Interviewer: The target is a probable zinc-binding domain-containing protein from Lysobacter.

Target sequence: MPKRKNKKPGAGPAAALNRSRWSQASRRSVACELAGDHYLDRPSTCRNCGDGFVFTAQQQREAYEVRKAYIWQQRVLCAPCWQQRVHLVGELKRIRSRWARERASVKRDPQALRQWRDVLAQLPRYGLREDRAQRAMVDRLWATAARIEV

Starting minibinder: MSDDEDDEDGLPRFATDETIEYYAKLLRKRIEESENAEEARRLAKRFVEEVEEQEEARERRRRR

The predicted pose of the binder on its target:
């Protein structure tokens, strides 16, 4: 309810917290006992770029009470880095779709293979699991395609 | 492209280090303000147990 500049911690507007709307797992957590009556803004550091950002009280309520995310999860990327994560996932889907349809063409295309490798290498910075088998396959294909180019 | 966690479906139900630190701060404040030592010990024990469960879950994730 306070509208003044509430500084500590997570300075900024508050949002009412209704823990009965949390997921079952979240309600069983000790976080349920430790939480107060409101979400407060959480200052954070982006895991990818290091910039400061805020996981706002409203974003928390939406995440935990509507989408039922686990209460121990937190946003770890700022908005621009999150957008880049979404882009990389989209790029990977497009690349894999072409691979499924045009395998021979992709094998002969060192630029496409390099792009594929670069997308896979970036995924862990954005909290996505690396597919090690896919990475190894793409590395071998790229090495073969690069020799043929010469 | 969405916040529906398509790849975040692979985000397990376990803590991030940042979240552990956040709740540790809340626990410390509760302990410092508590007039009930038994309750403070119960909360601290429960917190430690839950963090250990999160660490075990993170280790099991590597086995996929």

Designer: Every structure and outcome here is a computed prediction, not a measurement.

Interviewer: The binder's Tyr23, in helix 1, rests against target Ala31, Leu34 and Trp72. If we introduce Tyr23Glu, should we expect an improvement?

Designer: No, expect a decline, so the starting design remains our baseline. Glu23 keeps only the Trp72 contact, probably because a shorter, charged side chain covers this nonpolar patch poorly.

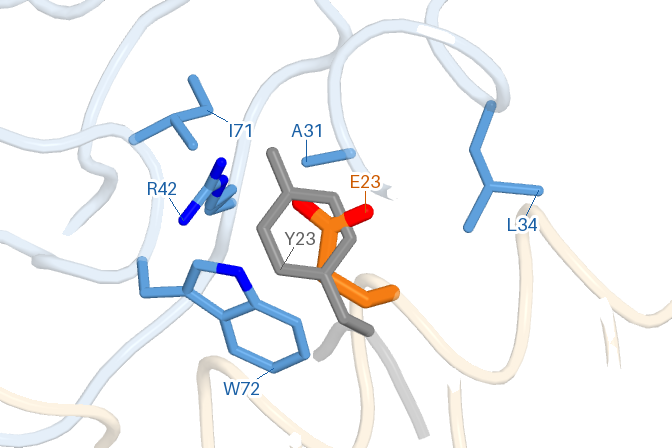
Tyr23Glu beside target Ala31, Leu34 and Trp72, with the old side chain gray, the new one orange and target residues blue. Each close-up shows one of several predicted models, with close polar atoms joined by dashes; the text goes by what most predictions agree on, which may be fewer bonds.

Interviewer: Arg13 touches target Tyr70, Leu43 meets target Glu33, and Glu50 hydrogen-bonds to target Ser29, Trp72 and the Val30 backbone. Is binding preserved, improved or reduced following Arg13Lys, Tyr23Trp, Leu43Phe and Glu50Tyr?

Designer: Greatly reduced, in the prediction. This candidate has no reliable placement on the target, and we can't single out one mutation for blame.

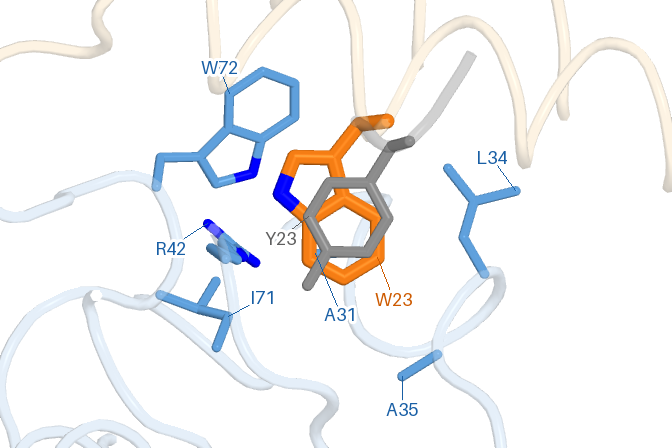
Tyr23Trp with target Ala31, Leu34, Ala35 and Trp72.

Interviewer: Phe14 grazes target Trp72, while Thr19 lies against it and hydrogen-bonds to its backbone. Is a candidate with Phe14Tyr and Thr19Ala stronger than the baseline?

Designer: No, it is predicted to be equivalent. Tyr14 brushes target Gln73, and Ala19 still touches Trp72 without the hydrogen bond. A new backbone bond from binder Thr16 to Trp72 may compensate.

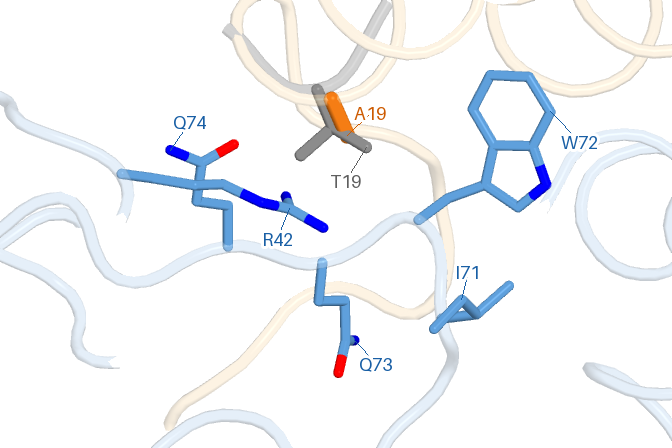
Thr19Ala with target Trp72, Gln73 and Gln74.

Interviewer: Glu5 has no lasting contact, Glu8 skims target Trp82 and Arg85, and Ile20 and Leu27 meet target Trp72 and Leu34, respectively. Do Glu5Phe, Glu8Leu, Ile20Met and Leu27Met reduce affinity?

Designer: No, predicted affinity seems steady. Phe5 and Leu8 hardly engage the target, and both methionines keep the old partners, suggesting that these sites accept other nonpolar shapes.

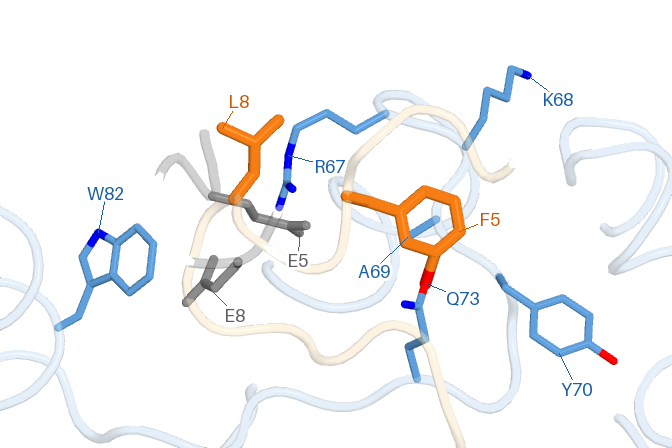
Glu8Leu and Glu5Phe with target Arg67, Tyr70 and Trp82, the old binder overlaid on the new pose.

Interviewer: Asp3 has no stable partner, and Asp7 touches target Leu128. What consequence do Asp3Gly and Asp7Asn have, together with Arg13Lys and Thr19Met?

Designer: Essentially none for modelled binding. Gly3 stays free, Asn7 grazes target Arg85, and the Lys13 backbone bonds to target Gln73. Met19 loses threonine's hydrogen bond but lies against target Trp72 and Gln74, perhaps an even trade.

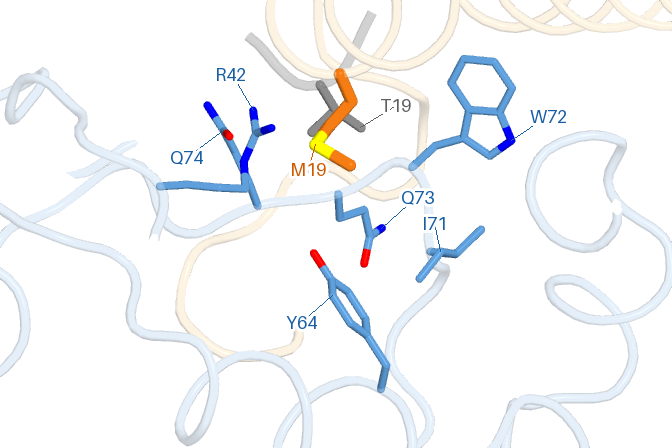
Thr19Met with target Trp72, Gln73 and Gln74.

Interviewer: Glu18 forms a salt bridge with target Arg47. If we introduce Glu18Trp with Phe14Leu, should we expect an improvement?

Designer: No, expect no meaningful change. Leu14 only brushes target Gln73. Trp18 settles against target Arg42 and Gln74, and binder Leu11 reaches target Phe55, which may offset the lost bridge.

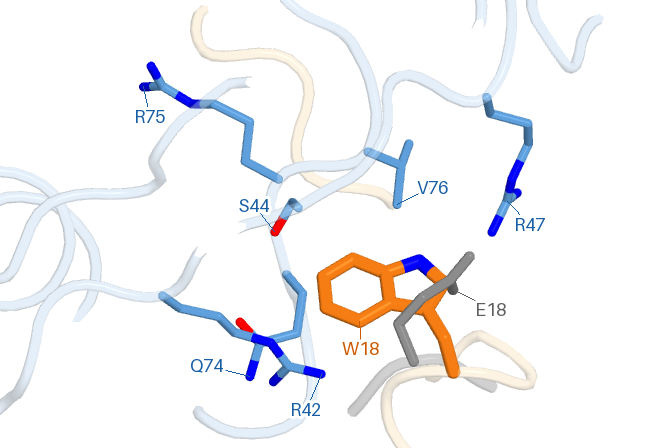
Glu18Trp with target Arg42, Arg47 and Gln74.

Interviewer: In helix 2, Arg46 bonds to the target's Arg28 backbone, touches its Val30 and pairs with its Glu33. How does binding fare following Arg46Met and Arg13Lys?

Designer: It is predicted to be preserved. Met46 keeps only Val30, and Lys13 skims target Gln73. Either those polar links are dispensable, or a new salt bridge between binder Asp7 and target Arg85 may make up for them.

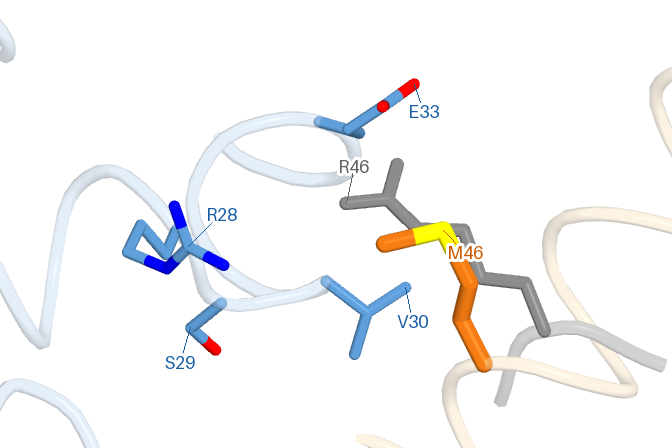
Arg46Met with target Arg28, Val30 and Glu33.

Interviewer: Leu26, in helix 1, leans on target Leu34. Is the Leu26Asp candidate a stronger binder than the baseline?

Designer: No, it is predicted to be weaker. Asp26 scarcely reaches Leu34, the binder shifts, and its Tyr23 loses Leu34 too. A carboxylate is probably a poor neighbour for that greasy side chain.

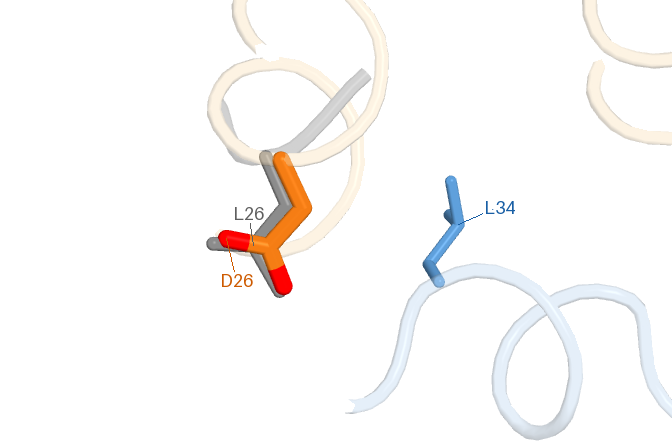
Leu26Asp with target Leu34.

Interviewer: Glu18Lys reverses the charge facing target Arg47. Combined with Arg13Lys, does it reduce affinity?

Designer: No, computed affinity seems steady. Lys18 only skirts target Pro43, Thr45 and Gln74, and Lys13 grazes target Gln73. The original salt bridge appears to contribute little.

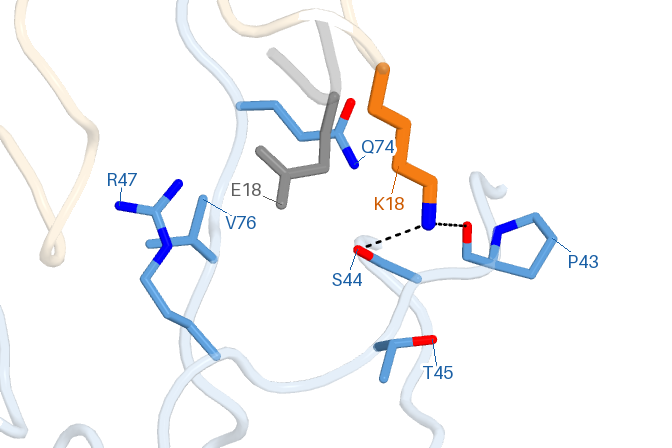
Glu18Lys with target Pro43, Thr45, Arg47 and Gln74.

Interviewer: Arg30 bonds to the target's Glu33 backbone, and Arg64 sits near the like charge of target Arg129. What do Glu18Asp, Thr19Lys, Arg30Ser and Arg64Trp do to binding?

Designer: Predicted binding is about unchanged. Lys19 keeps target Trp72 and bonds to target Tyr64 and the Ile71 backbone, while Trp64 covers a patch including target Val76, Leu77 and Tyr126. Asp18 and Ser30 nearly lose touch, so gains and losses may cancel.

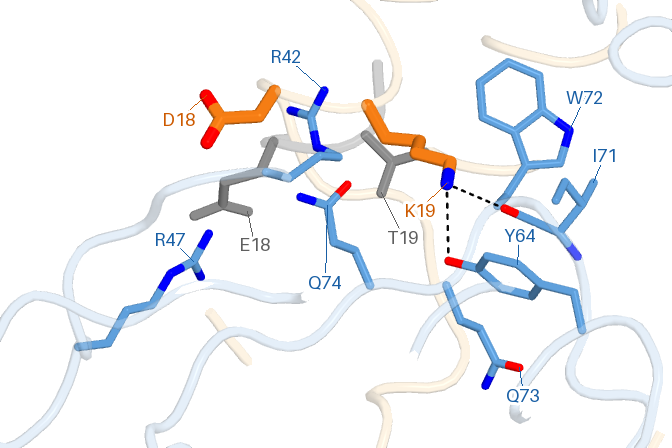
Thr19Lys and Glu18Asp with target Arg42, Tyr64, Ile71 and Trp72.

Interviewer: Leu11 brushes target Gln73, and the binder's Arg42, like Arg46, pairs with target Glu33. Should we expect improvement from Leu11His, Glu18Val, Arg42Pro and Arg46Pro?

Designer: No, expect a steep decline, with no trustworthy bound arrangement. Prolines lack the backbone hydrogen a helix needs and plausibly disrupt helix 2, though their effect isn't isolated.

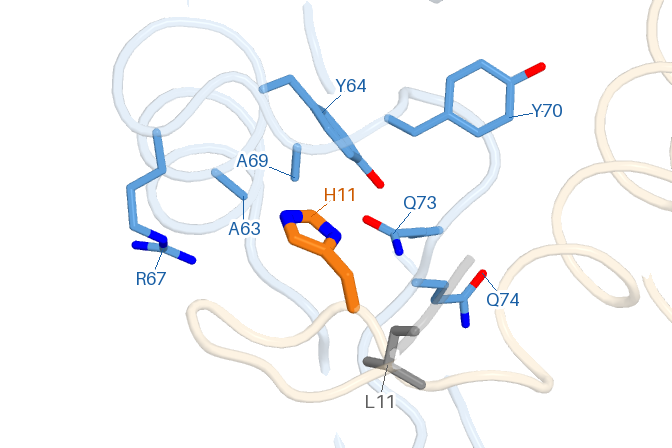
Leu11His overlaid on the earlier design's pose, with target Arg67, Tyr70 and Gln73.

Interviewer: Return to Arg30, bonded to target Glu33, and Glu50, bonded to target Ser29, Val30 and Trp72. Is binding preserved, improved or reduced following Arg30Val and Glu50Ile?

Designer: Reduced, by prediction. Val30 grazes target Leu34, and Ile50 merely rests on Trp72. Since an earlier candidate tolerates losing Arg30, the missing Glu50 hydrogen bonds are the likelier cause.

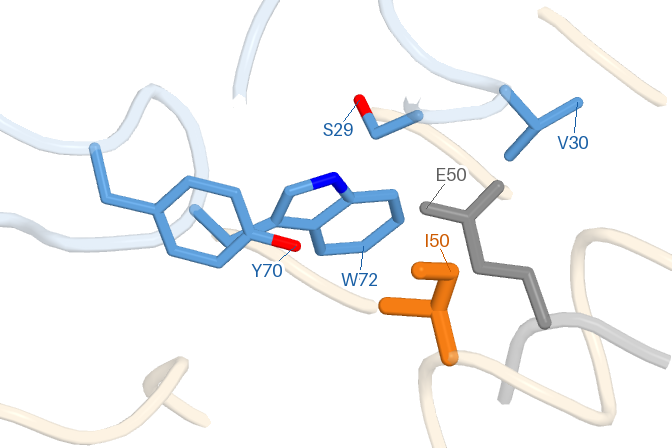
Glu50Ile with target Ser29, Val30, Tyr70 and Trp72.

Interviewer: Glu18 and Arg46 form salt bridges to target Arg47 and Glu33, respectively. Is a candidate with Glu18Gln and Arg46Lys stronger than the baseline?

Designer: Yes, it is predicted to be stronger and becomes the baseline. Gln18 bonds to the target's Thr45 backbone, while Lys46 keeps all of arginine's contacts. The binder shifts, its Thr19 backbone bonding to target Gln74 and its Tyr23 leaving target Leu34. The new seating may explain the gain, but neither mutation can take sole credit.

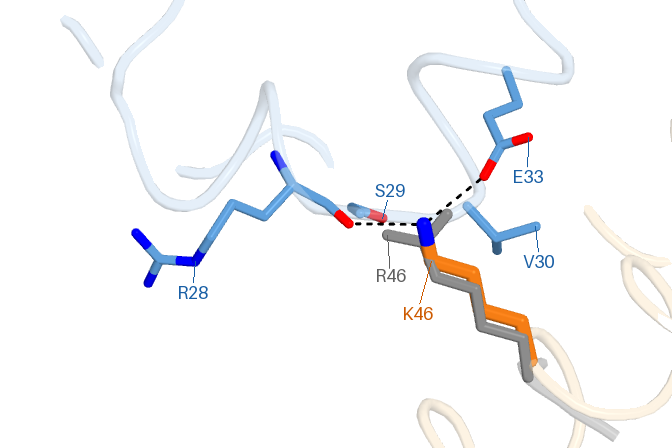
Arg46Lys with target Arg28, Val30 and Glu33.

Interviewer: In this baseline, the loop residue Asp7 hydrogen-bonds to target Gln73. Does Asp7Ser reduce affinity?

Designer: Yes, predicted affinity seems to decrease. Ser7 hardly reaches Gln73, suggesting that the bond matters in this pose.

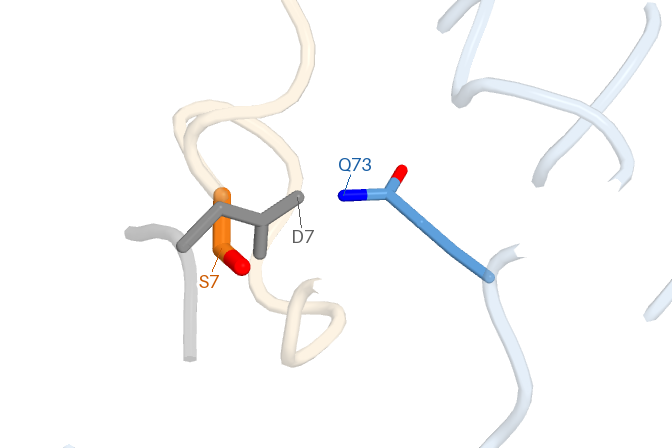
Asp7Ser with target Gln73.

Interviewer: Tyr23 now touches target Ala31 and Trp72 and bonds to the target's Ile71 backbone. What consequence does Tyr23Trp have by itself?

Designer: Modelled binding becomes stronger, and Trp23 joins the baseline. It gives up the hydrogen bond but spans target Ala31, Leu34, Ala35, Ile71 and Trp72, so the larger ring probably fills the nonpolar patch better. The earlier candidate containing it may have suffered from its other mutations or its different background.

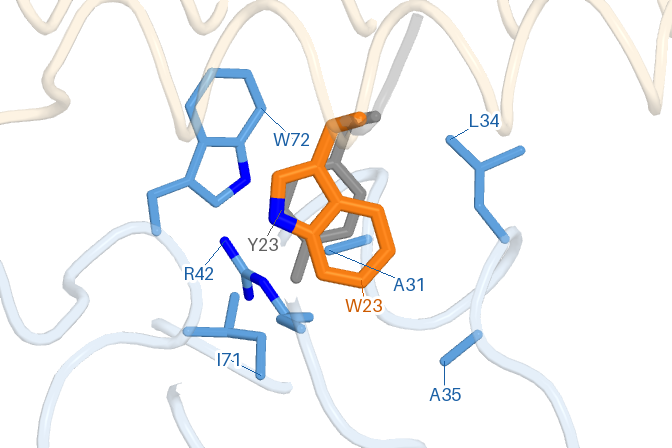
Tyr23Trp with target Ala31, Leu34, Ala35, Ile71 and Trp72.

Interviewer: In the binder's loop, Asp6 forms salt bridges with target Arg47 and Arg85 and a backbone bond with target Gly127. If we introduce Asp6Val, should we expect an improvement?

Designer: No, expect a decline. Val6 touches Arg85 and bonds to it through the backbone, but the bridges and the Gly127 link disappear. Binder Asp3 and Asp4 also lose contacts around target Leu128 and Arg129, so the loop seems less well anchored.

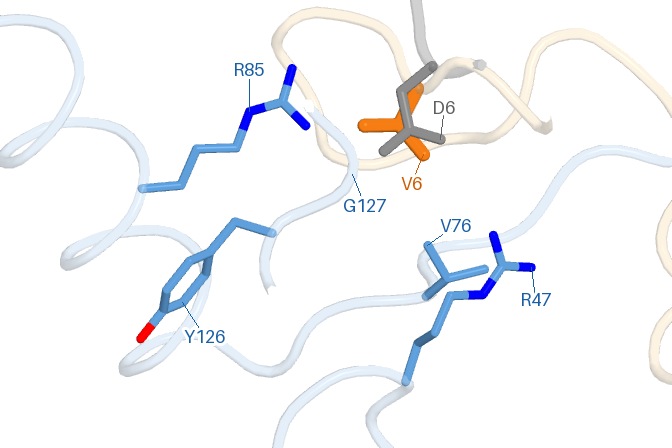
Asp6Val with target Arg47, Arg85 and Gly127.

Interviewer: Asp9 pairs with target Arg67, Pro12 touches target Val76 and bonds to target Gln73, and binder Arg42 still pairs with target Glu33. How does binding fare following Asp6Val, Asp9Asn, Pro12Ala and Arg42Tyr?

Designer: It is predicted to improve, and all four enter the baseline. Val6 now nestles against target Leu77, Arg85 and Gly127, with backbone bonds to the latter two. Ala12 keeps proline's contacts and adds a backbone bond to target Gln74. Asn9 loses its salt bridge, and Tyr42 hydrogen-bonds to Glu33. Since Asp6Val alone does worse, its companions may let the loop settle in a way that suits valine.

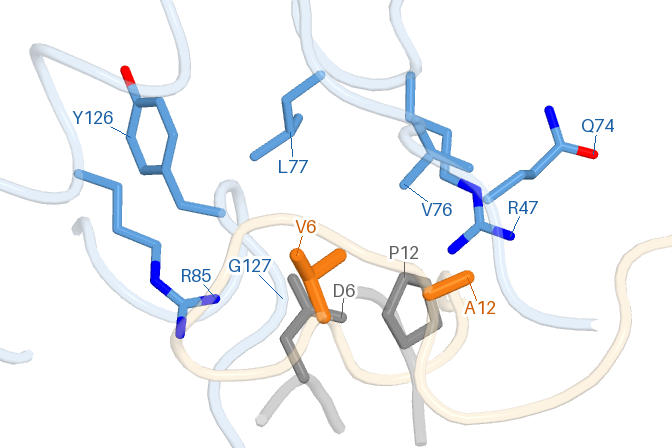
Asp6Val and Pro12Ala with target Gln74, Val76, Leu77, Arg85 and Gly127.

Interviewer: Beside Val6, Asp7 bonds to target Gln73 and Arg85. Gln18 bonds to target Pro43, Ser44 and Gln74, and Gln54 touches target Tyr70. Is a candidate with Val6Ala, Asp7Leu, Gln18Arg and Gln54Asn stronger than the baseline?

Designer: No, it is predicted to be weaker. Leu7 finds target Leu77, Trp82 and Arg85, but Ala6 and Asn54 have no lasting contact, and Arg18 only skims the surface. The combined losses probably outweigh that gain.

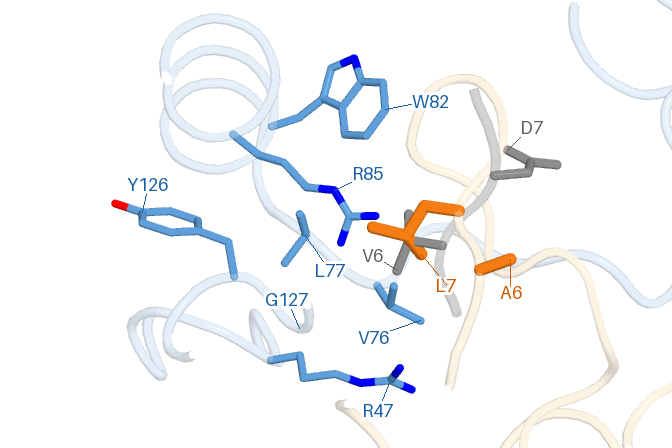
Val6Ala and Asp7Leu with target Leu77, Trp82, Arg85 and Gly127.

Interviewer: Which design comes out best overall?

Designer: The one carrying Asp6Val, Asp9Asn, Pro12Ala, Glu18Gln, Tyr23Trp, Arg42Tyr and Arg46Lys. It is predicted to bind far better than the start, with a confidently modelled interface.

Its sequence: MSDDEVDENGLARFATDQTIEYWAKLLRKRIEESENAEEARYLAKKFVEEVEEQEEARERRRRR

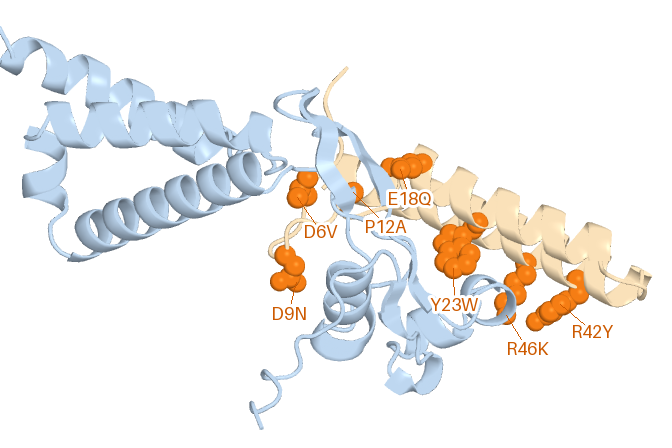
The final complex, with the target pale blue, the binder pale orange and side chains that differ from the start as orange spheres.

Interviewer: What does this target want from a binder?

Designer: The predictions favor nonpolar cover over target Ala31, Leu34 and Trp72, centred on a large aromatic at binder position 23 and supported by hydrophobic residues at 20, 26, 27, 47 and 51. Beside that core, they favor Glu50 hydrogen-bonding to target Ser29, Val30 and Trp72, and the combination of a neutral, polar Gln18 near target Gln74 with Lys46 facing target Glu33.

In the binder's loop, they favor Asp7 bonding to target Gln73 and backbone bonds from positions 6 and 12, with valine at 6 favored only alongside its companion mutations. They argue against negative charge at 23 or 26 and, less directly, against replacing Glu50 with a hydrophobic residue or putting prolines in helix 2.